# Fitting a minibinder to a Pseudomonas lipoprotein

The surface this binder covers is a patch of strands, rich in aromatic and aliphatic side chains, bordered by loops that mix hydrophobic and charged residues. It belongs to a J517_1871 family lipoprotein from Pseudomonas. The 94-residue helical binder lays its second helix across the patch, while its third meets the loops.

Target sequence: MRAIALFIAAATLAGCTMPFDDLRNNDFVSVQPQPAPSDIAGVWTGSAGPYLMTLIINSDGTGSHCYTWGESNVLERLKFDGNQVRIQDGSRLKVYRSGYQLIGQAPYTGSQPINFVQDSNLANASVYCAKNL

Starting binder: SLEEEKEMLEEYRELLEEIAELIKNPDVSEEYLTILRKLHFRLSMLVAYMEEALEEAEEEGEEDDEDVVSEDLIKEAEKVRAFFEQVKKEIANQ

Modelled complex:
């Protein structure tokens, strides 16, 4: 009887994987924000390819993710989960400090680090993000 | 070759433009708009790193028969292309 329950649980886990889960699935609502360490919390601006991005990470783990690319402007919520910034659109970014920078690393193979600098007055943010954050 | 990688990069730039045009289409639902924005962001980053690799190769004088773009970047960009084709089909069937 115990072996049967274990097989059922293993089978259900194997059936949950889909191609591009990180692009399609979004569990943001269920994420519980965790306190952000003082060296992670703050206002951070960086370039990600053609994107200019600003993160606000509050000490309680809530925050905002804003970016501008060409005519596109996006403002969303974020939650810090203990080591990742979880974005309202379902995206994830592992974050850590390196000197004066916050480094963001997306979870997909081939991703490269995004370098953020402190920007508490939004001076480096896009016009849209500086106005709407 | 470097020339083959440059041609590949131009194909990904065209793909970025195609995604960007679909993002601007007012008939696309918010659900698909969210997905398309994530696709565009990911491919934009991959293209930026491919561009850096090719620029570095030119500055260092690498021979034209070299490949300098990471296989991981190419594999991920091809996943984006495949998923975008699936998303276009889904939108067309709405």
């Amino acid at each position: 009887m115990r072996a049967i329950a274990l097989f059922i649980a293993a089978a259900t886990l194997a059936g949950c994987t889909m191609p591009f889960d990180d692009l399609r699935n979004n569990d943001f609502v269920s994420v519980q924000p965790q306190p952000a360490p003082s060296d992670i919390a703050g206002v951070w601006t960086g370039s990600a390819g053609p994107y200019l991005m600003t993160l606000i990470i509050n000490s309680d783990g809530t925050g905002s993710h804003c970016y501008t690319w060409g005519e596109s402007n996006v403002l969303e919520r974020l939650k810090f989960d203990g080591n990742q910034v979880r974005i309202q659109d379902g995206s994830r970014l592992k974050v850590y400090r390196s000197g004066y920078q916050l480094i963001g690393q997306a979870p997909y193979t081939g991703s490269q680090p995004i370098n953020f600098v402190q920007d508490s007055n939004l001076a480096n943010a896009s016009v849209y993000c500086a106005k709407n954050l | 070759s470097l020339e083959e990688e440059k041609e590949m990069l131009e194909e990904y730039r065209e793909l970025l433009e195609e995604i960007a045009e679909l993002i601007k289409n007012p008939d696309v639902s918010e659900e698909y708009l969210t997905i398309l924005r994530k696709l565009h962001f990911r491919l934009s980053m991959l293209v930026a790193y491919m561009e850096e690799a090719l620029e570095e190769a030119e500055e260092e004088g690498e021979e034209d028969d070299e490949d300098v773009v990471s296989e991981d970047l190419i594999k991920e960009a091809e996943k984006v292309r495949a998923f975008f084709e699936q998303v276009k089909k889904e939108i067309a069937n709405q």

At the outset, binder H40 and F41 sit against target Y51, binder K38 and R42 reach the loop around target L23, and binder Y49 rests on target Q112. All structures and outcomes here are model predictions, and none comes from an experiment.

## Round 1

What do A20L in helix 1 and R42F and S44Y in helix 2 do to the starting design? The variant scores far below it. Phenylalanine finds target F20 but cannot keep arginine's salt bridge to target D22. Tyrosine trades target Y51 for G49, leucine still touches target W69, and the binder shifts. The lost charge is one plausible cause.

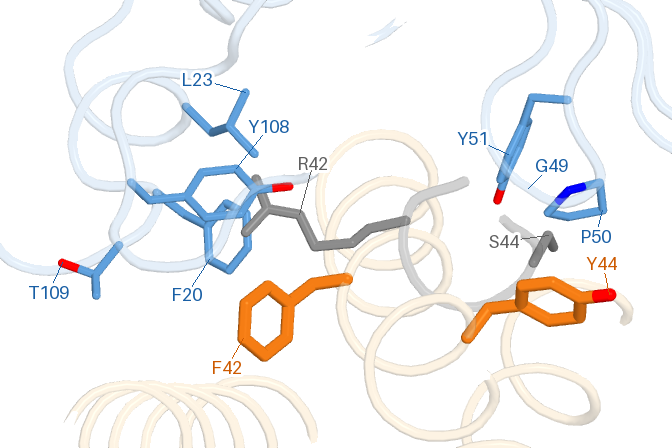
R42F and S44Y near target F20, P50, Y51 and Y108, with old side chains gray, new ones orange and target residues blue. The close-ups each come from a single predicted structure, whose polar contacts are dashed; the text follows the consensus of the predictions, so the two can differ.

## Round 2

How does Y49D fare, alone in helix 2? It scores above the start and becomes the running best. Tyrosine simply leaned on target Q112. Aspartate keeps that contact and hydrogen-bonds to target Y108 and the Q112 backbone, suggesting that this loop rewards a compact hydrogen-bond acceptor.

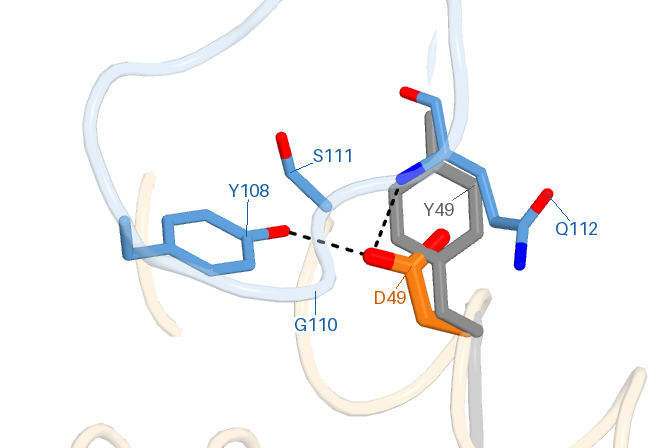
Y49D by target Y108, S111 and Q112, with the old binder laid onto the new pose.

## Round 3

Suppose we add R37P in helix 2, with K79F and V80W in helix 3? The result scores far below the running best. Proline, which tends to strain a helix, only grazes target V74, where arginine had packed. Phenylalanine gives up lysine's salt bridge to target D22, and although tryptophan reaches target L23, the pose moves.

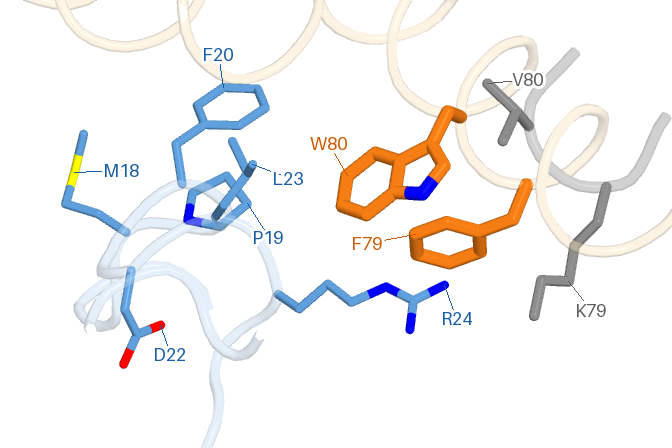
K79F and V80W near target F20, D22, L23 and R24.

## Round 4

What about three tyrosines in helix 2, F41Y, R42Y and E52Y? Together they score far below the running best. Position 41 still lies against target Y51 and M53, and 52 makes no lasting contact either way. Position 42 exchanges its salt bridge with target D22 for contact with P19 and F20, and the binder shifts, much as in round 1.

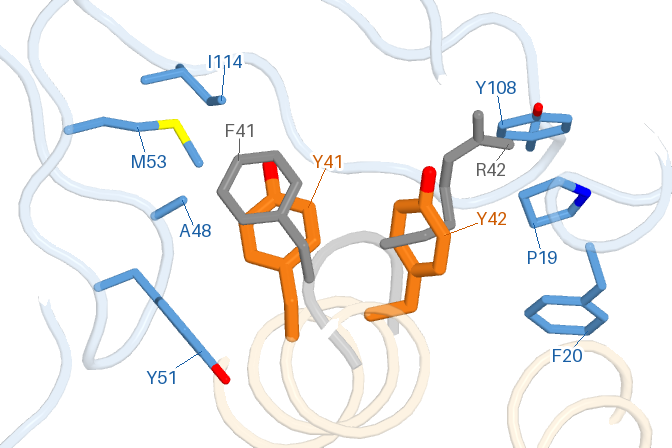
F41Y and R42Y among target F20, Y51, M53 and Y108.

## Round 5

Where do K38F in helix 2 and K75E in helix 3 leave us? Far below the running best is where this pair scores. K38 donated hydrogen bonds to the target backbone at D22, L23, N25 and D89. A phenyl ring can rest on L23 and D89 but has no donor, which probably matters. Position 75 also lets go of target M18.

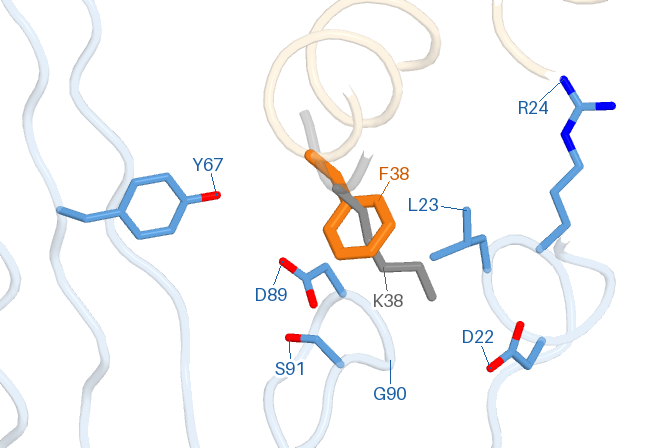
K38F beside target D22, L23 and D89.

## Round 6

What follows from R37E and R42E in helix 2, plus N93S in helix 3? The design scores far below the running best, and the model cannot place it with confidence. R37 had touched target V74 and R42 had paired with target D22, while N93 had no steady partner. A glutamate facing D22 would be expected to repel it.

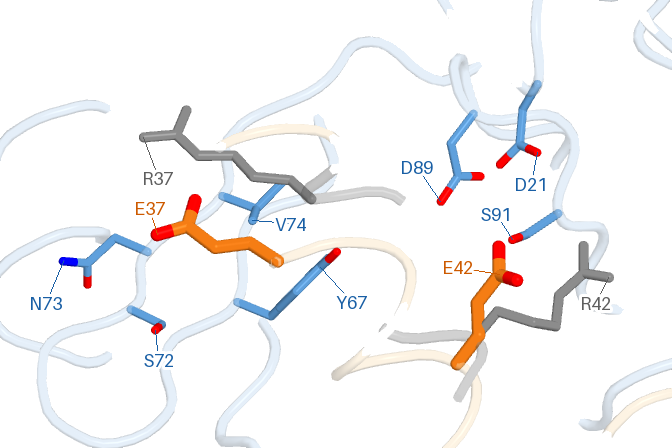
R42E and R37E with target V74, D89 and S91.

## Round 7

And H40W with R42V, both in helix 2? This variant scores far below the running best, with no reliable pose. Histidine had hydrogen-bonded to target Y51 and nestled against W69, where tryptophan may be too large. Valine cannot form a salt bridge with target D22. Either replacement could be responsible.

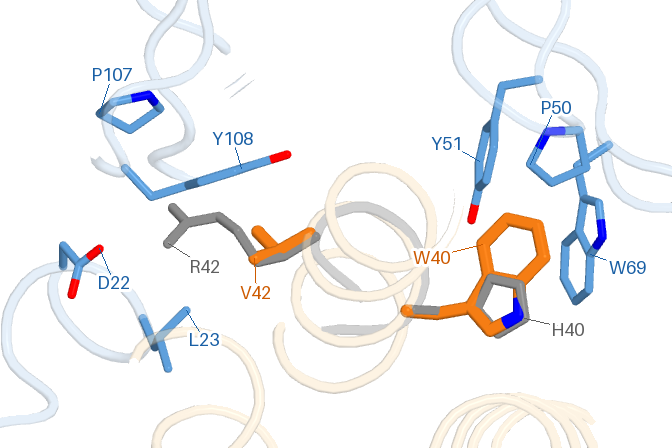
H40W and R42V near target D22, Y51 and W69, with the variant laid onto the earlier design's pose.

## Round 8

How do L39H and L46M in helix 2 combine with F83I in helix 3? They score far below the running best. Histidine loses leucine's contact with target L23, and isoleucine keeps target F20 but leaves L23 and R24. Methionine stays on target Y108. The binder shifts, perhaps because the packing around L23 has thinned.

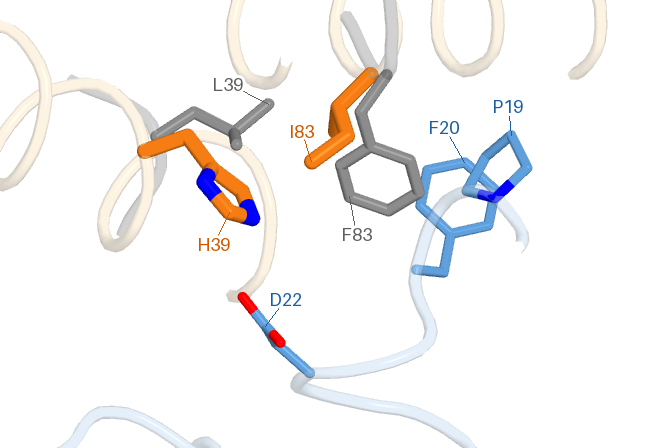
F83I and L39H near target P19, F20 and D22, with the old binder laid onto the new pose.

## Round 9

What happens with L39R and R42M, which move an arginine one turn along helix 2? The pair scores far below the running best, and its placement is uncertain. Both original side chains touched target L23, and R42 paired with D22. An arginine nearby apparently does not make up for what is removed.

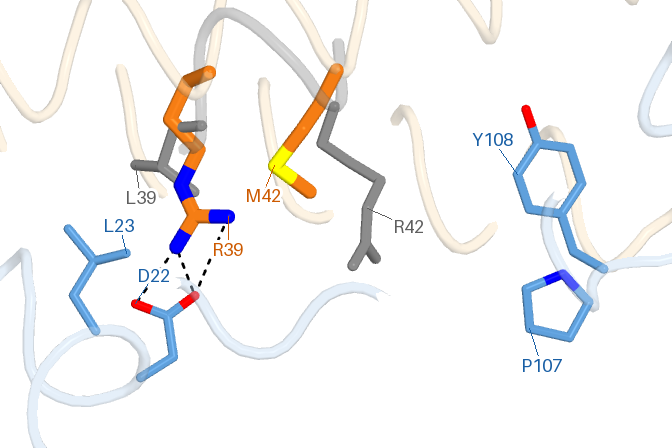
R42M and L39R near target D22, L23 and Y108.

## Round 10

What of V69A, in a binder loop, with F83Q in helix 3? This design scores above the running best and takes its place. Position 69 has no steady target contact before or after. Glutamine gives up the ring's packing on target F20, L23 and R24 and hydrogen-bonds to D22, something isoleucine could not offer in round 8.

The pose shifts too: binder K38 leaves the backbone of target D22 and L23 and reaches V74. Q83 is the likelier contributor, though neither replacement is tested alone.

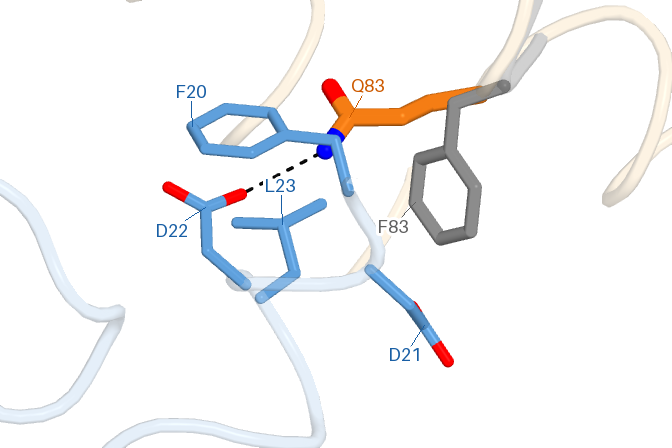
F83Q by target F20, D22 and L23, with the old binder laid onto the new pose.

## Round 11

In this new pose, what does K38W do by itself in helix 2? It scores far below the running best. Lysine now forms a salt bridge with target E76 and lies along L23, V74 and D89. Tryptophan manages a hydrogen bond to E76 but loses the charge pairing and V74. Together with round 5, this suggests the site prefers a flexible cation to a ring.

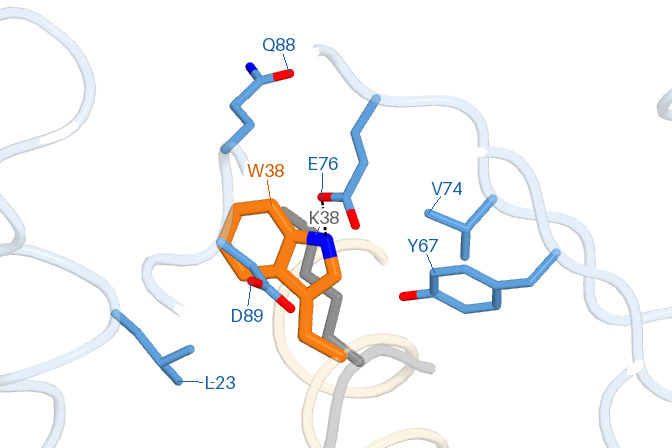
K38W among target L23, V74, E76 and D89.

## Round 12

How do S44T and E52V fare in helix 2? They score below the running best. Threonine touches target P50 and Y51 as serine did, and valine stays on target Q112, so these contacts do not explain the drop. Both new residues are beta-branched, which may suit the helix less well.

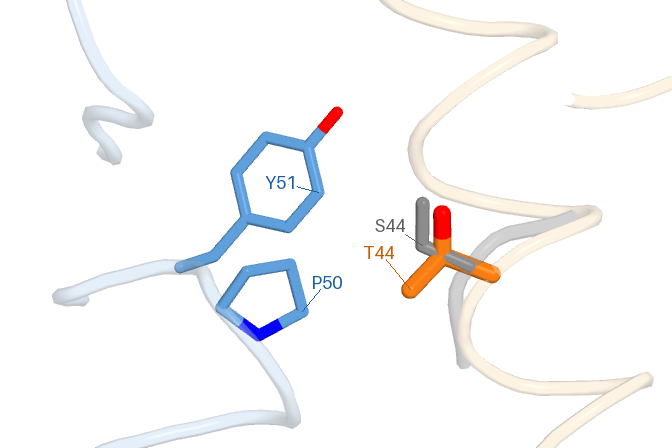
S44T against target P50 and Y51.

## Round 13

What about two leucines, A48L in helix 2 and K79L in helix 3? The variant scores below the running best. Leucine at 48 only brushes target G49, as alanine did, while leucine at 79 nearly loses lysine's contact with target F20. The added hydrophobic surface seems to find little to cover.

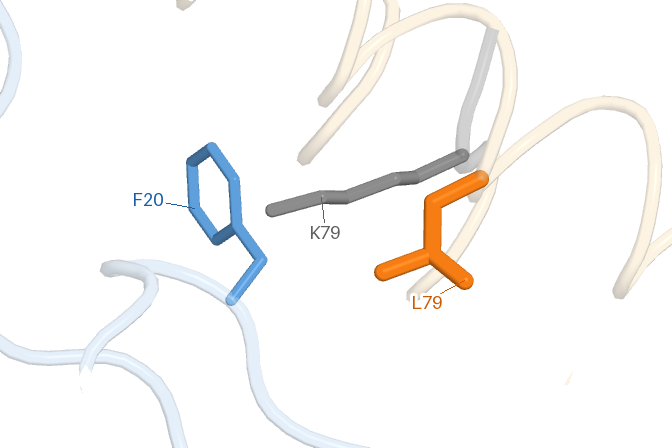
K79L beside target F20.

## Round 14

Now take A48G and D49N in helix 2, with Q86D in helix 3: what changes? The design scores far below the running best. Asparagine preserves the hydrogen bonds to target Y108 and Q112, aspartate at 86 gains target P19 and F20, and glycine loses a faint touch on target G49. These contacts hardly explain so large a fall. Glycine may loosen the helix, or the charge at 49 may matter.

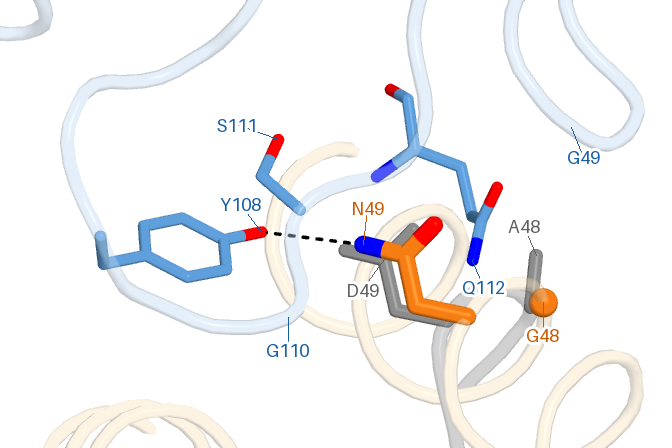
D49N and A48G near target G49, Y108 and Q112.

## Round 15

What does R42K do, exchanging one cation for another in helix 2? It scores below the running best. Arginine now bridges target D22 and D89 and hydrogen-bonds to the D89 backbone, whereas lysine keeps only the contact with target L23. Binder Q83 also loses its bond to target D22. Charge alone appears insufficient, and arginine's reach and broad guanidinium group may explain why every variant lacking it has scored lower.

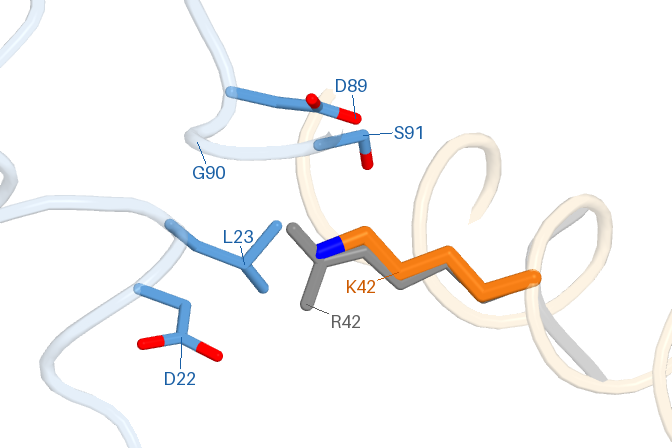
R42K near target D22, L23 and D89.

## Round 16

How does the binder respond to S44N in helix 2 and L73F in helix 3? It scores far below the running best. Asparagine keeps serine's contacts with target P50 and Y51. Phenylalanine holds target Y108 but leaves G110, and neighbouring binder D72 loses its packing on target T109. The ring may be too bulky for this loop, though position 44 could share the blame.

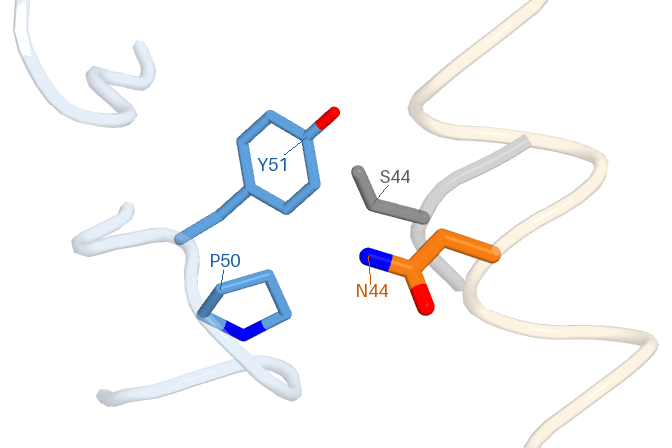
S44N against target P50 and Y51.

## Round 17

What comes of A48I in helix 2, with L73V and V87Q in helix 3? The combination scores above the running best and replaces it. Isoleucine packs against target A48 and G49, making a contact that alanine and leucine barely managed. Valine keeps target Y108 and G110 with a smaller side chain. Glutamine, where valine had no steady partner, hydrogen-bonds to target R24. Any of these could contribute.

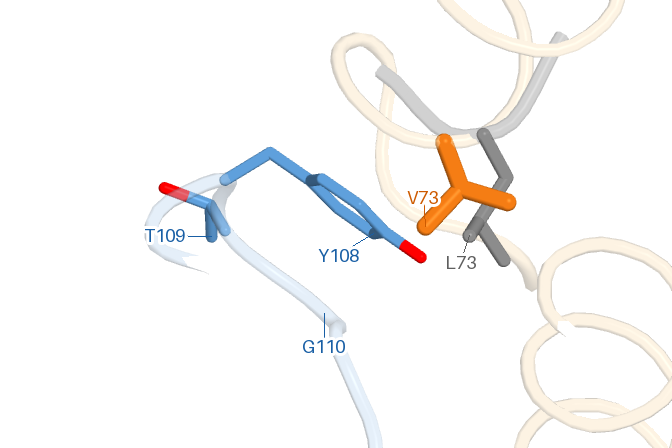
L73V beside target Y108, T109 and G110.

## What this target wants

The round 17 design is the overall best, carrying Y49D, V69A, F83Q, A48I, L73V and V87Q. It scores far above the start, and its interface is predicted with confidence.

Final binder: SLEEEKEMLEEYRELLEEIAELIKNPDVSEEYLTILRKLHFRLSMLVIDMEEALEEAEEEGEEDDEDVASEDVIKEAEKVRAQFEQQKKEIANQ

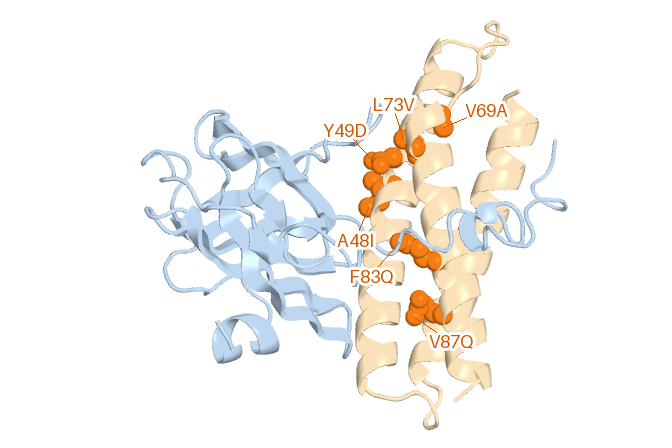
The final complex, with the target pale blue, the binder pale orange and side chains changed from the start as orange spheres.

The predictions favor a helix with a largely hydrophobic centre on the strands and polar partners for the loops. In the centre, binder H40, F41 and M45 gather around target Y51, with L39 on target L23 and L46 on target Y108.

The clearest preferences come from single replacements: arginine at binder 42 for target D22 and D89, lysine at 38 for target E76, and aspartate at 49 for target Y108 and Q112. Grouped replacements give more tentative support to glutamines at binder 83 and 87 for target D22 and R24, isoleucine at 48, serine at 44 and a modest aliphatic residue at 73.

The predictions argue against aromatic rings at binder 38 and 42, and against even lysine in place of R42. With less certainty, they also discourage polar residues at 39 and proline or glycine within helix 2.